# Replacements in an antibody Fv against the UBX domain-containing protein 2B SEP domain

The target is the SEP domain of human UBX domain-containing protein 2B.

Target sequence: DVQILLKLWSNGFSLDDGELRPYNEPTNAQFLESVKRGEIPLELQRLVHGGQVNLDMEDHQDQEYI

Starting Fv, with VH and VL each numbered sequentially: VH: QVQLQESGAGLVKPSETLSLTCGVAGGSVSSHAWSWIRQPPGKGLEWIGEINRSGSTNYNPSLKSRVTISVDTSKSQFSLKLSSVTAADTAVYYCARIVRYGSLPLYFDYWGQGTLVTVSS VL: DIQMTQSPSILSASVGDRVTITCRASQSIDYDLAWYQQKPGKAPTLVIYDFHRLRSGVPSRFSGTESGTEFTLTISSLQPDDFATYYCQQHYSRPWTFGQGTKLEIK

Predicted structure:
């Protein structure tokens, strides 16, 4: 199992230690659409090589990603 | 922003232990996973190993028996020891921060400037 | 171990050229590839992760694509700052391995 924390910022989202992913980039929008449907984005399914992903969200939308 | 700085002896005798320290500024050493990577002069890059947030380590199998990586949170540092060195261990040694998704170490987003270690009698 | 093979070893090009550098994995690595740029006497710097995602601050003239086990870094209009050695790195399974490098030189 892999636990991944999705943080939502005013200017995009980040995954754990990752860089800012701007909301207006099409693949990032597709990623978030999957999450909103309760689905694990294909991108994360590939990273775990068939393992299980637990995706948690934190709302930081009053803050910019630094 | 995170800044990494390698330090240690630049000359090590064969059969002795290479010992380096990476100071971490502008961030917490306990908040990330860290790696050592080396580059022989004029050659490519070789991953040495990593230490994760829990203190557990993974080492390149080609070096595993000779490598120890550790962290000292009180000094905001992590360290590399490579025992029983030979001339083949002469390289520029870099410390680096790992970007991870959960327990999956992926790639290196911040690097120190590197320090040359020469193994010579 | 997954072997990463880059080609060419040396690429000579002029400012304004479109250049491509390839990296082939010895087995499937899905999309788990990063590219690094290294200038003489300096540490590598991350350019691309997850084969196509640009690190913040990297110019949009850089792009990455894949076909099976072959990954390509493209610079659409080469600038003076782009002359450097480029390394790929797989992040699919340990040990993490790098390609041997491609030196991009001014013609």
């Amino acid at each position: 199992d892999v636990q991944i924390l999705l943080k939502l910022w005013s200017n995009g989202f980040s995954l754990d230690d990752g860089e800012l992913r701007p909301y207006n980039e099409p693949t990032n929008a597709q990623f978030l659409e999957s999450v909103k449907r309760g689905e694990i984005p294909l991108e994360l399914q590939r990273l775990v090589h068939g393992g299980q992903v637990n995706l948690d969200m934190e709302d930081h939308q009053d803050q910019e990603y630094i | 922003q995170v800044q990494l700085q390698e330090s240690g002896a630049g000359l090590v005798k064969p059969s002795e232990t290479l010992s380096l320290t990476c100071g971490v500024a502008g961030g917490s050493v306990s908040s990330h996973a860290w790696s050592w990577i080396r580059q022989p002069p004029g050659k490519g890059l070789e991953w040495i190993g990593e230490i994760n947030r829990s203190g557990s380590t993974n080492y390149n199998p080609s070096l595993k028996s000779r490598v120890t990586i550790s962290v000292d949170t009180s000094k905001s540092q992590f360290s590399l020891k490579l025992s029983s060195v030979t001339a083949a261990d002469t390289a520029v040694y870099y410390c680096a921060r790992i970007v991870r998704y959960g327990s999956l170490p992926l790639y290196f987003d911040y690097w120190g400037q590197g320090t040359l270690v020469t193994v010579s009698s | 171990d997954i072997q990463m093979t880059q080609s060419p070893s040396i690429l000579s090009a002029s400012v304004g050229d479109r250049v491509t550098i390839t990296c082939r994995a010895s087995q499937s690595i899905d999309y788990d590839l990063a590219w690094y740029q290294q200038k003489p006497g300096k540490a590598p710097t991350l350019v691309i992760y997850d084969f196509h995602r640009l690190r913040s601050g990297v110019p949009s003239r850089f792009s990455g694509t894949e076909s099976g086990t072959e990954f390509t870094l493209t610079i659409s209009s080469l600038q003076p700052d782009d002359f450097a050695t480029y390394y790929c790195q797989q992040h699919y399974s340990r040990p993490w391995t790098f390609g041997q490098g491609t030196k991009l030189e001014i013609k």

Every structure and binding outcome here comes from computational prediction rather than measurement.

## Step 1: VH L104I/D109Q

Both replacements lie in CDR-H3, whose original contacts are unknown because the starting Fv cannot be placed reliably. This variant matches the baseline in predicted binding and is not kept. VH Ile104 rests against target Val2 and Leu47, while VH Gln109 hydrogen-bonds to target Glu19 and the Asp17 backbone. These contacts do not explain the lack of gain.

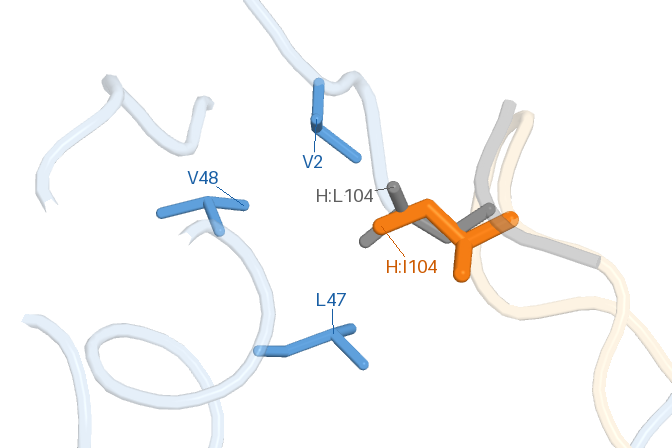
VH L104I beside target Val2, Leu47 and Val48, with the old side chain gray, the new one orange and target residues blue. Throughout, dashed lines are the polar contacts of just the one model drawn; the text counts only contacts that most of the models share.

## Step 2: VH V99T

Threonine puts a hydroxyl in place of a methyl group of VH Val99, another CDR-H3 residue with undefined contacts. The prediction for V99T: a slightly worse binder. The docking remains too uncertain to suggest why.

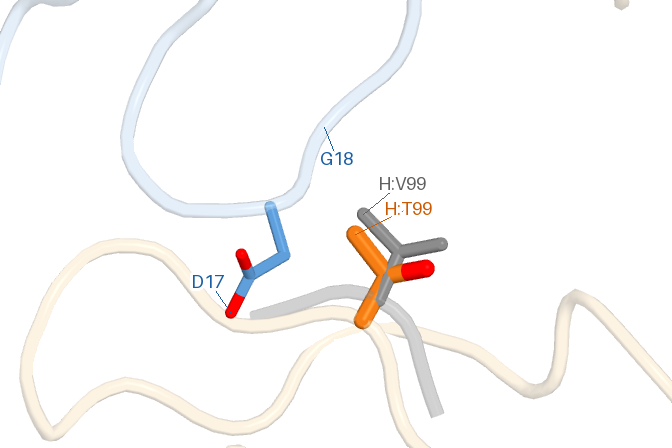
VH V99T beside target Asp17 and Gly18.

## Step 3: VH V99T/L104I

These replacements are combined on the starting Fv, where neither old residue has known partners. Under V99T/L104I, predicted binding is essentially unaffected. No dependable binding mode emerges, and the baseline stands.

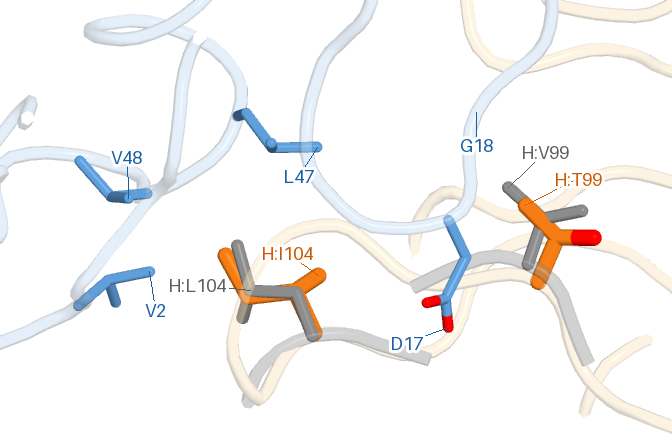
VH V99T/L104I with target Val2, Asp17, Gly18, Leu47 and Val48.

## Step 4: VH L104I/P105L

The isoleucine now comes with replacement of neighboring VH Pro105, whose contacts are equally unknown. This variant is predicted to outperform the baseline by far and becomes the new baseline.

VH Ile104 meets a hydrophobic patch of target Val2, Leu47 and Val48, while VH Leu105 makes no lasting contact. Since L104I brings no gain in its earlier pairings, removing proline's backbone constraint may let the loop settle, although P105L is not tested alone.

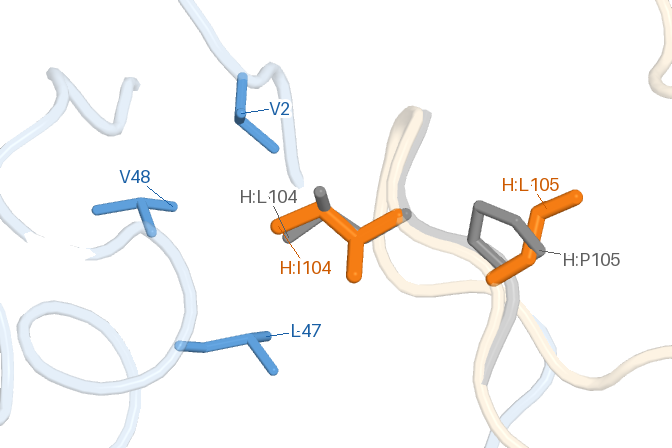
VH L104I/P105L with target Val2, Leu47 and Val48.

## Step 5: VH R100L / VL R53W

VH Arg100 forms salt bridges with target Asp16 and Asp17. VL Arg53, in CDR-L2, pairs with target Glu25 and Glu43, hydrogen-bonds to Thr27 and Asn28, and lies against Arg21. The computed result: a far worse binder. The Fv loses its defined placement, plausibly because hydrophobic side chains suit these acidic patches poorly.

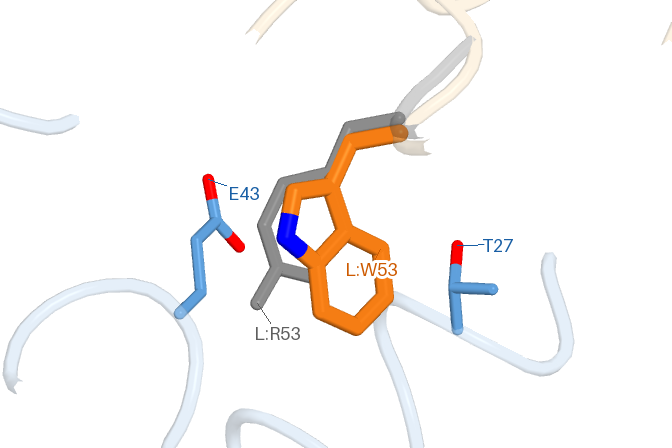
VL R53W near target Thr27 and Glu43, with the old binder laid onto the new pose.

## Step 6: VH V99S

In the baseline, VH Val99 leans on target Asp17. Under V99S, modelled binding is worse. Serine only grazes target Gly18, and VH Arg100 loses its backbone hydrogen bonds to target Asp17, although VH His32 gains a bond there. Valine's nonpolar bulk may help position the loop.

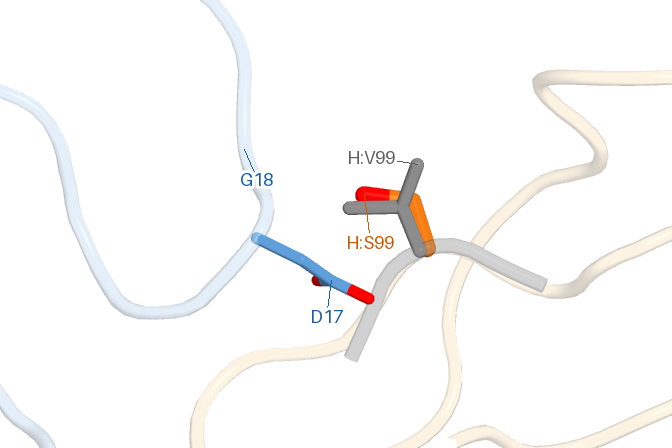
VH V99S beside target Asp17 and Gly18.

## Step 7: VH D109G / VL H52F

VH Asp109 sits near the like-charged target Glu19, and VL His52 in CDR-L2 brushes target Glu25 and Thr27. The Fv carrying both replacements outperforms the baseline in predicted binding and is carried forward.

VH Gly109 has no persistent contact, while VL Phe52 lies against target Glu25. Relief of charge repulsion, closer packing or both could account for the gain.

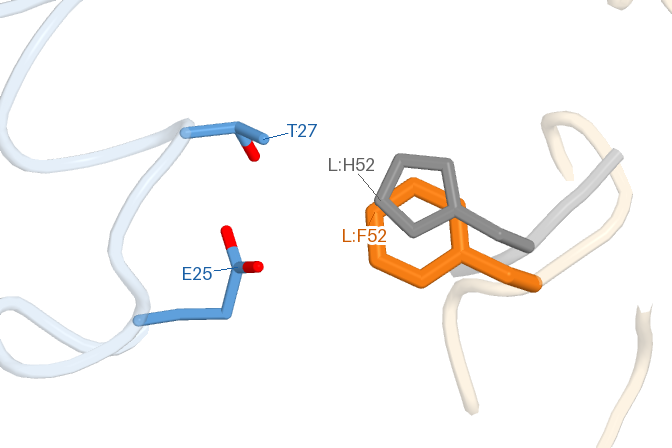
VL H52F beside target Glu25 and Thr27.

## Step 8: VH Y101L / VL Y31E

VH Tyr101 in CDR-H3 covers target Ile4, Leu15 and Leu47, and VL Tyr31 in CDR-L1 rests on target Arg46. The prediction for this pair: a far worse binder. No reliable complex results. Leucine may fill the hydrophobic patch less well than an aromatic ring, but the new glutamate could also be responsible.

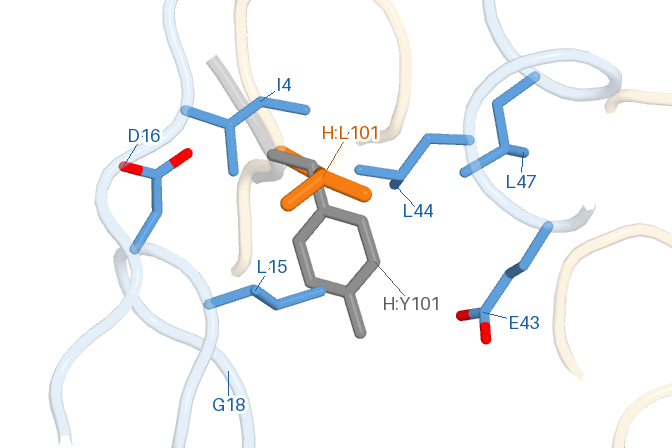
VH Y101L among target residues including Ile4, Leu15 and Leu47.

## Step 9: VH H32Y/R53H

VH His32 in CDR-H1 just reaches target Asp17, while VH Arg53 in CDR-H2 has no stable partner. Under H32Y/R53H, computed binding is about the same, so the baseline stays.

VH Tyr32 presses against target Asp17 and VH His53 remains unengaged. The added packing may be offset by losses nearby, including the salt bridge from VH Arg100 to target Asp16.

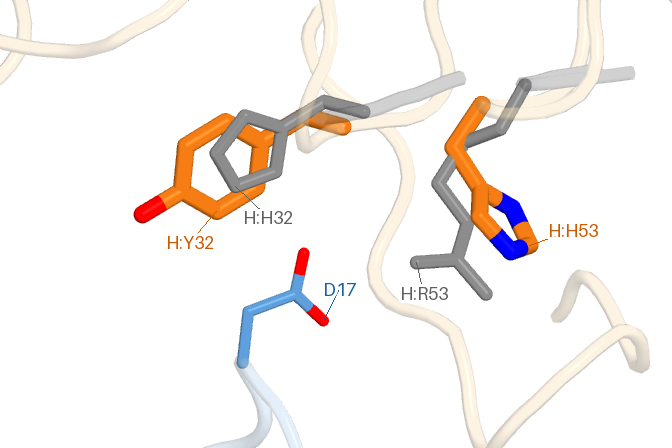
VH H32Y/R53H with target Asp17.

## Step 10: VL D30G

VL Asp30 in CDR-L1 makes only glancing contact with target Arg46. The glycine variant is predicted to underperform the baseline by a wide margin.

Glycine has no regular partner, and local contacts do not explain so large a drop. Farther away, new polar contacts form, but VH Arg100 loses its salt bridges to target Asp16 and Asp17. A more flexible CDR-L1 may alter how the whole Fv sits.

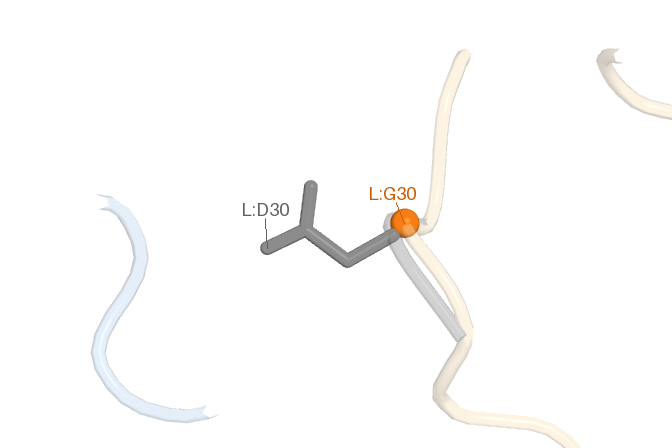
VL D30G, with the old binder laid onto the new pose and no target residue close enough to draw.

## Step 11: VH S31D / VL F52H

VH Ser31 in CDR-H1 has no consistent contact, and VL Phe52 rests on target Glu25. The modelled outcome: no appreciable change in binding, and neither replacement is kept.

VH Asp31 is also unengaged, and VL His52 again skims target Glu25 and Thr27. The tolerated reversal suggests that VH D109G matters more in step 7, unless S31D masks a loss here.

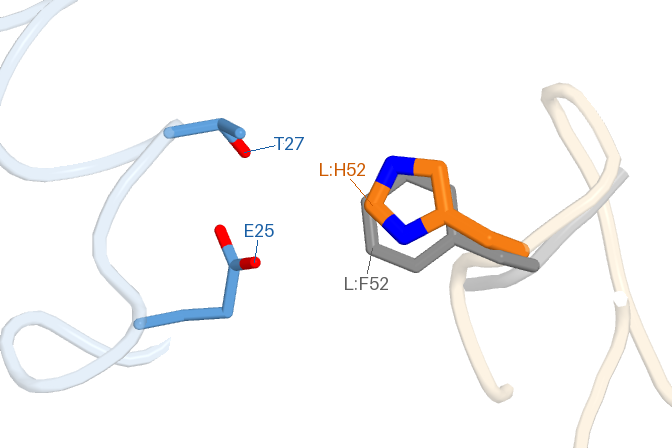
VL F52H beside target Glu25 and Thr27.

## Step 12: VH V29I/V99N

VH Val29 in CDR-H1 holds no steady contact, whereas VH Val99 touches target Asp17. Under V29I/V99N, predicted binding is worse.

VH Ile29 stays out of the interface. VH Asn99 hydrogen-bonds to target Glu19, but the backbone pairing of VH Arg100 with target Asp17 disappears. This fits a preference for valine over polar residues at VH 99, though V29I may contribute.

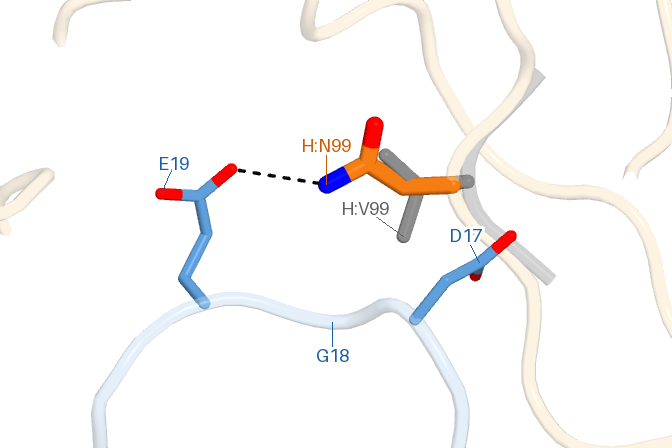
VH V99N beside target Asp17, Gly18 and Glu19.

## Step 13: VH G109Q

VH Gly109 has no side chain to offer the target. The glutamine variant slightly outperforms the baseline in computed binding and takes its place.

VH Gln109 hydrogen-bonds to target Glu19 and the Asp17 backbone without bringing back aspartate's charge. Packing against target Asp17 passes from VH Val99 and Arg100 to VH His32, a trade that may keep the gain small.

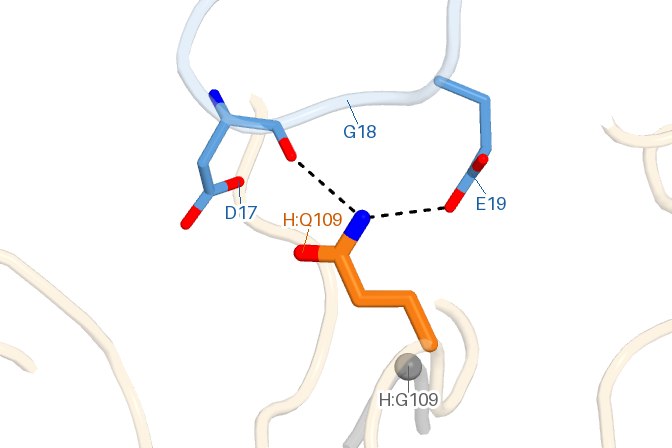
VH G109Q beside target Asp17, Gly18 and Glu19.

## Step 14: VH R100K / VL R53W

VH Arg100 now forms a salt bridge with target Asp16 and a backbone hydrogen bond to Asp17. VL Arg53 retains its network around target Glu25 and Glu43. The prediction for these replacements: a far worse binder.

The Fv shifts, with VH Lys100 scarcely reaching the target aspartates and VL Trp53 lying against target Leu42 and Glu43. Positive charge at VH 100 does not rescue the pair, so tryptophan may be disruptive, lysine may lack arginine's reach, or both.

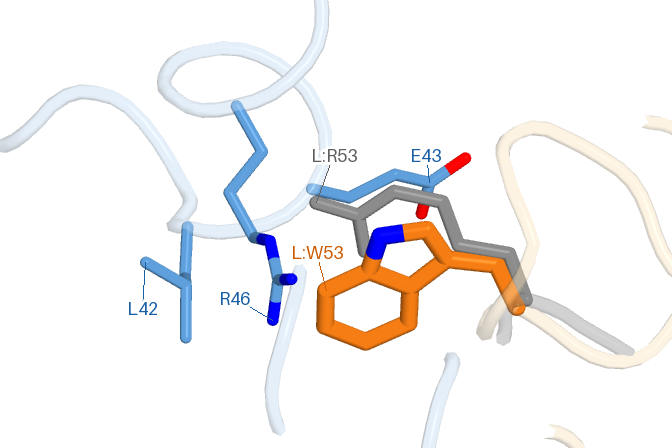
VL R53W near target Leu42, Glu43 and Arg46, with the old binder laid onto the new pose.

## Step 15: VL Y31W/R53H

VL Tyr31 now only brushes target Arg46, while VL Arg53 bridges target Glu25 and Glu43. Under Y31W/R53H, modelled binding is far worse.

VL Trp31 spreads over target Leu42, Glu43 and Arg46, and VL His53 hydrogen-bonds to target Arg21 and Glu43. The lost salt bridges or an awkward fit of either ring could outweigh these contacts.

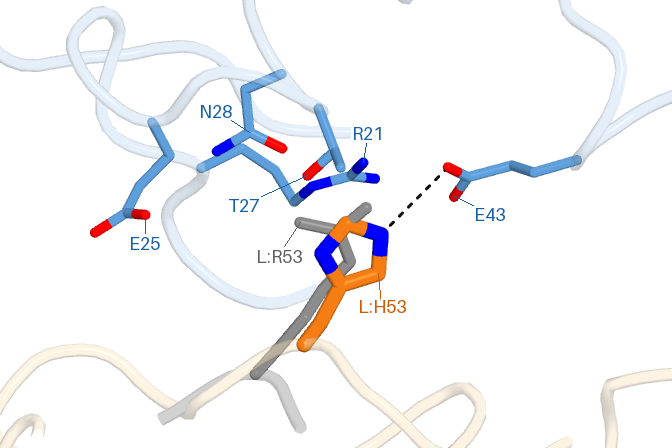
VL R53H among target Arg21, Glu25, Thr27, Asn28 and Glu43.

## Step 16: VH Q109N / VL R53Q

VH Gln109 bonds to target Asp17 and Glu19, and VL Arg53 pairs with the target glutamates while sitting close to positive Arg21. This variant matches the baseline in predicted binding and is not adopted.

VH Asn109 keeps the bond to target Glu19, and VL Gln53 hydrogen-bonds to target Arg21 and Glu43. The salt bridges at VL 53 thus appear dispensable, perhaps because a flexible, neutral amide also relieves repulsion from target Arg21.

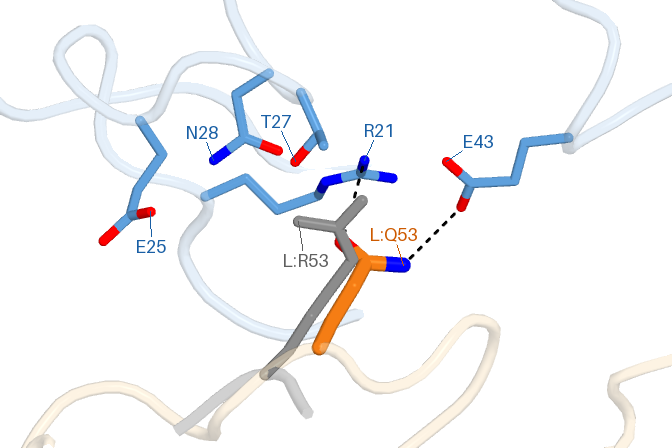
VL R53Q among target Arg21, Glu25, Thr27, Asn28 and Glu43.

## The final design and what the target favors

The best design comes from step 13 and carries VH L104I/P105L/D109Q and VL H52F. It is predicted to bind far better than the start, with moderate confidence in the interface.

Final sequence: VH: QVQLQESGAGLVKPSETLSLTCGVAGGSVSSHAWSWIRQPPGKGLEWIGEINRSGSTNYNPSLKSRVTISVDTSKSQFSLKLSSVTAADTAVYYCARIVRYGSILLYFQYWGQGTLVTVSS VL: DIQMTQSPSILSASVGDRVTITCRASQSIDYDLAWYQQKPGKAPTLVIYDFFRLRSGVPSRFSGTESGTEFTLTISSLQPDDFATYYCQQHYSRPWTFGQGTKLEIK

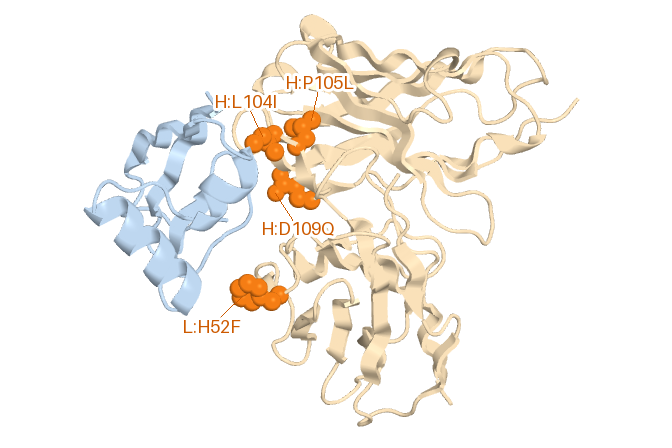
The final complex, with the target pale blue, the binder pale orange and side chains that differ from the start as orange spheres.

The predictions favor a CDR-H3 that serves both hydrophobic and acidic surfaces. Aromatic VH Tyr101 and aliphatic Ile104, with leucine rather than proline at 105, cover target Val2, Leu15 and Leu47. VH Arg100 engages target Asp16 and Asp17, while a neutral amide at VH 109 suits target Glu19, which also pairs with VL Arg55.

In CDR-L2, the models favor a long polar side chain, arginine or apparently glutamine, at VL 53 near target Arg21 and Glu43. VL 52 seems to accept phenylalanine or histidine.

The predictions disfavor polar residues at VH 99 and glycine at VL 30. Rings at VL 53 and replacements of VH Arg100, VH Tyr101 or VL Tyr31 also look risky, though that evidence comes only from paired changes.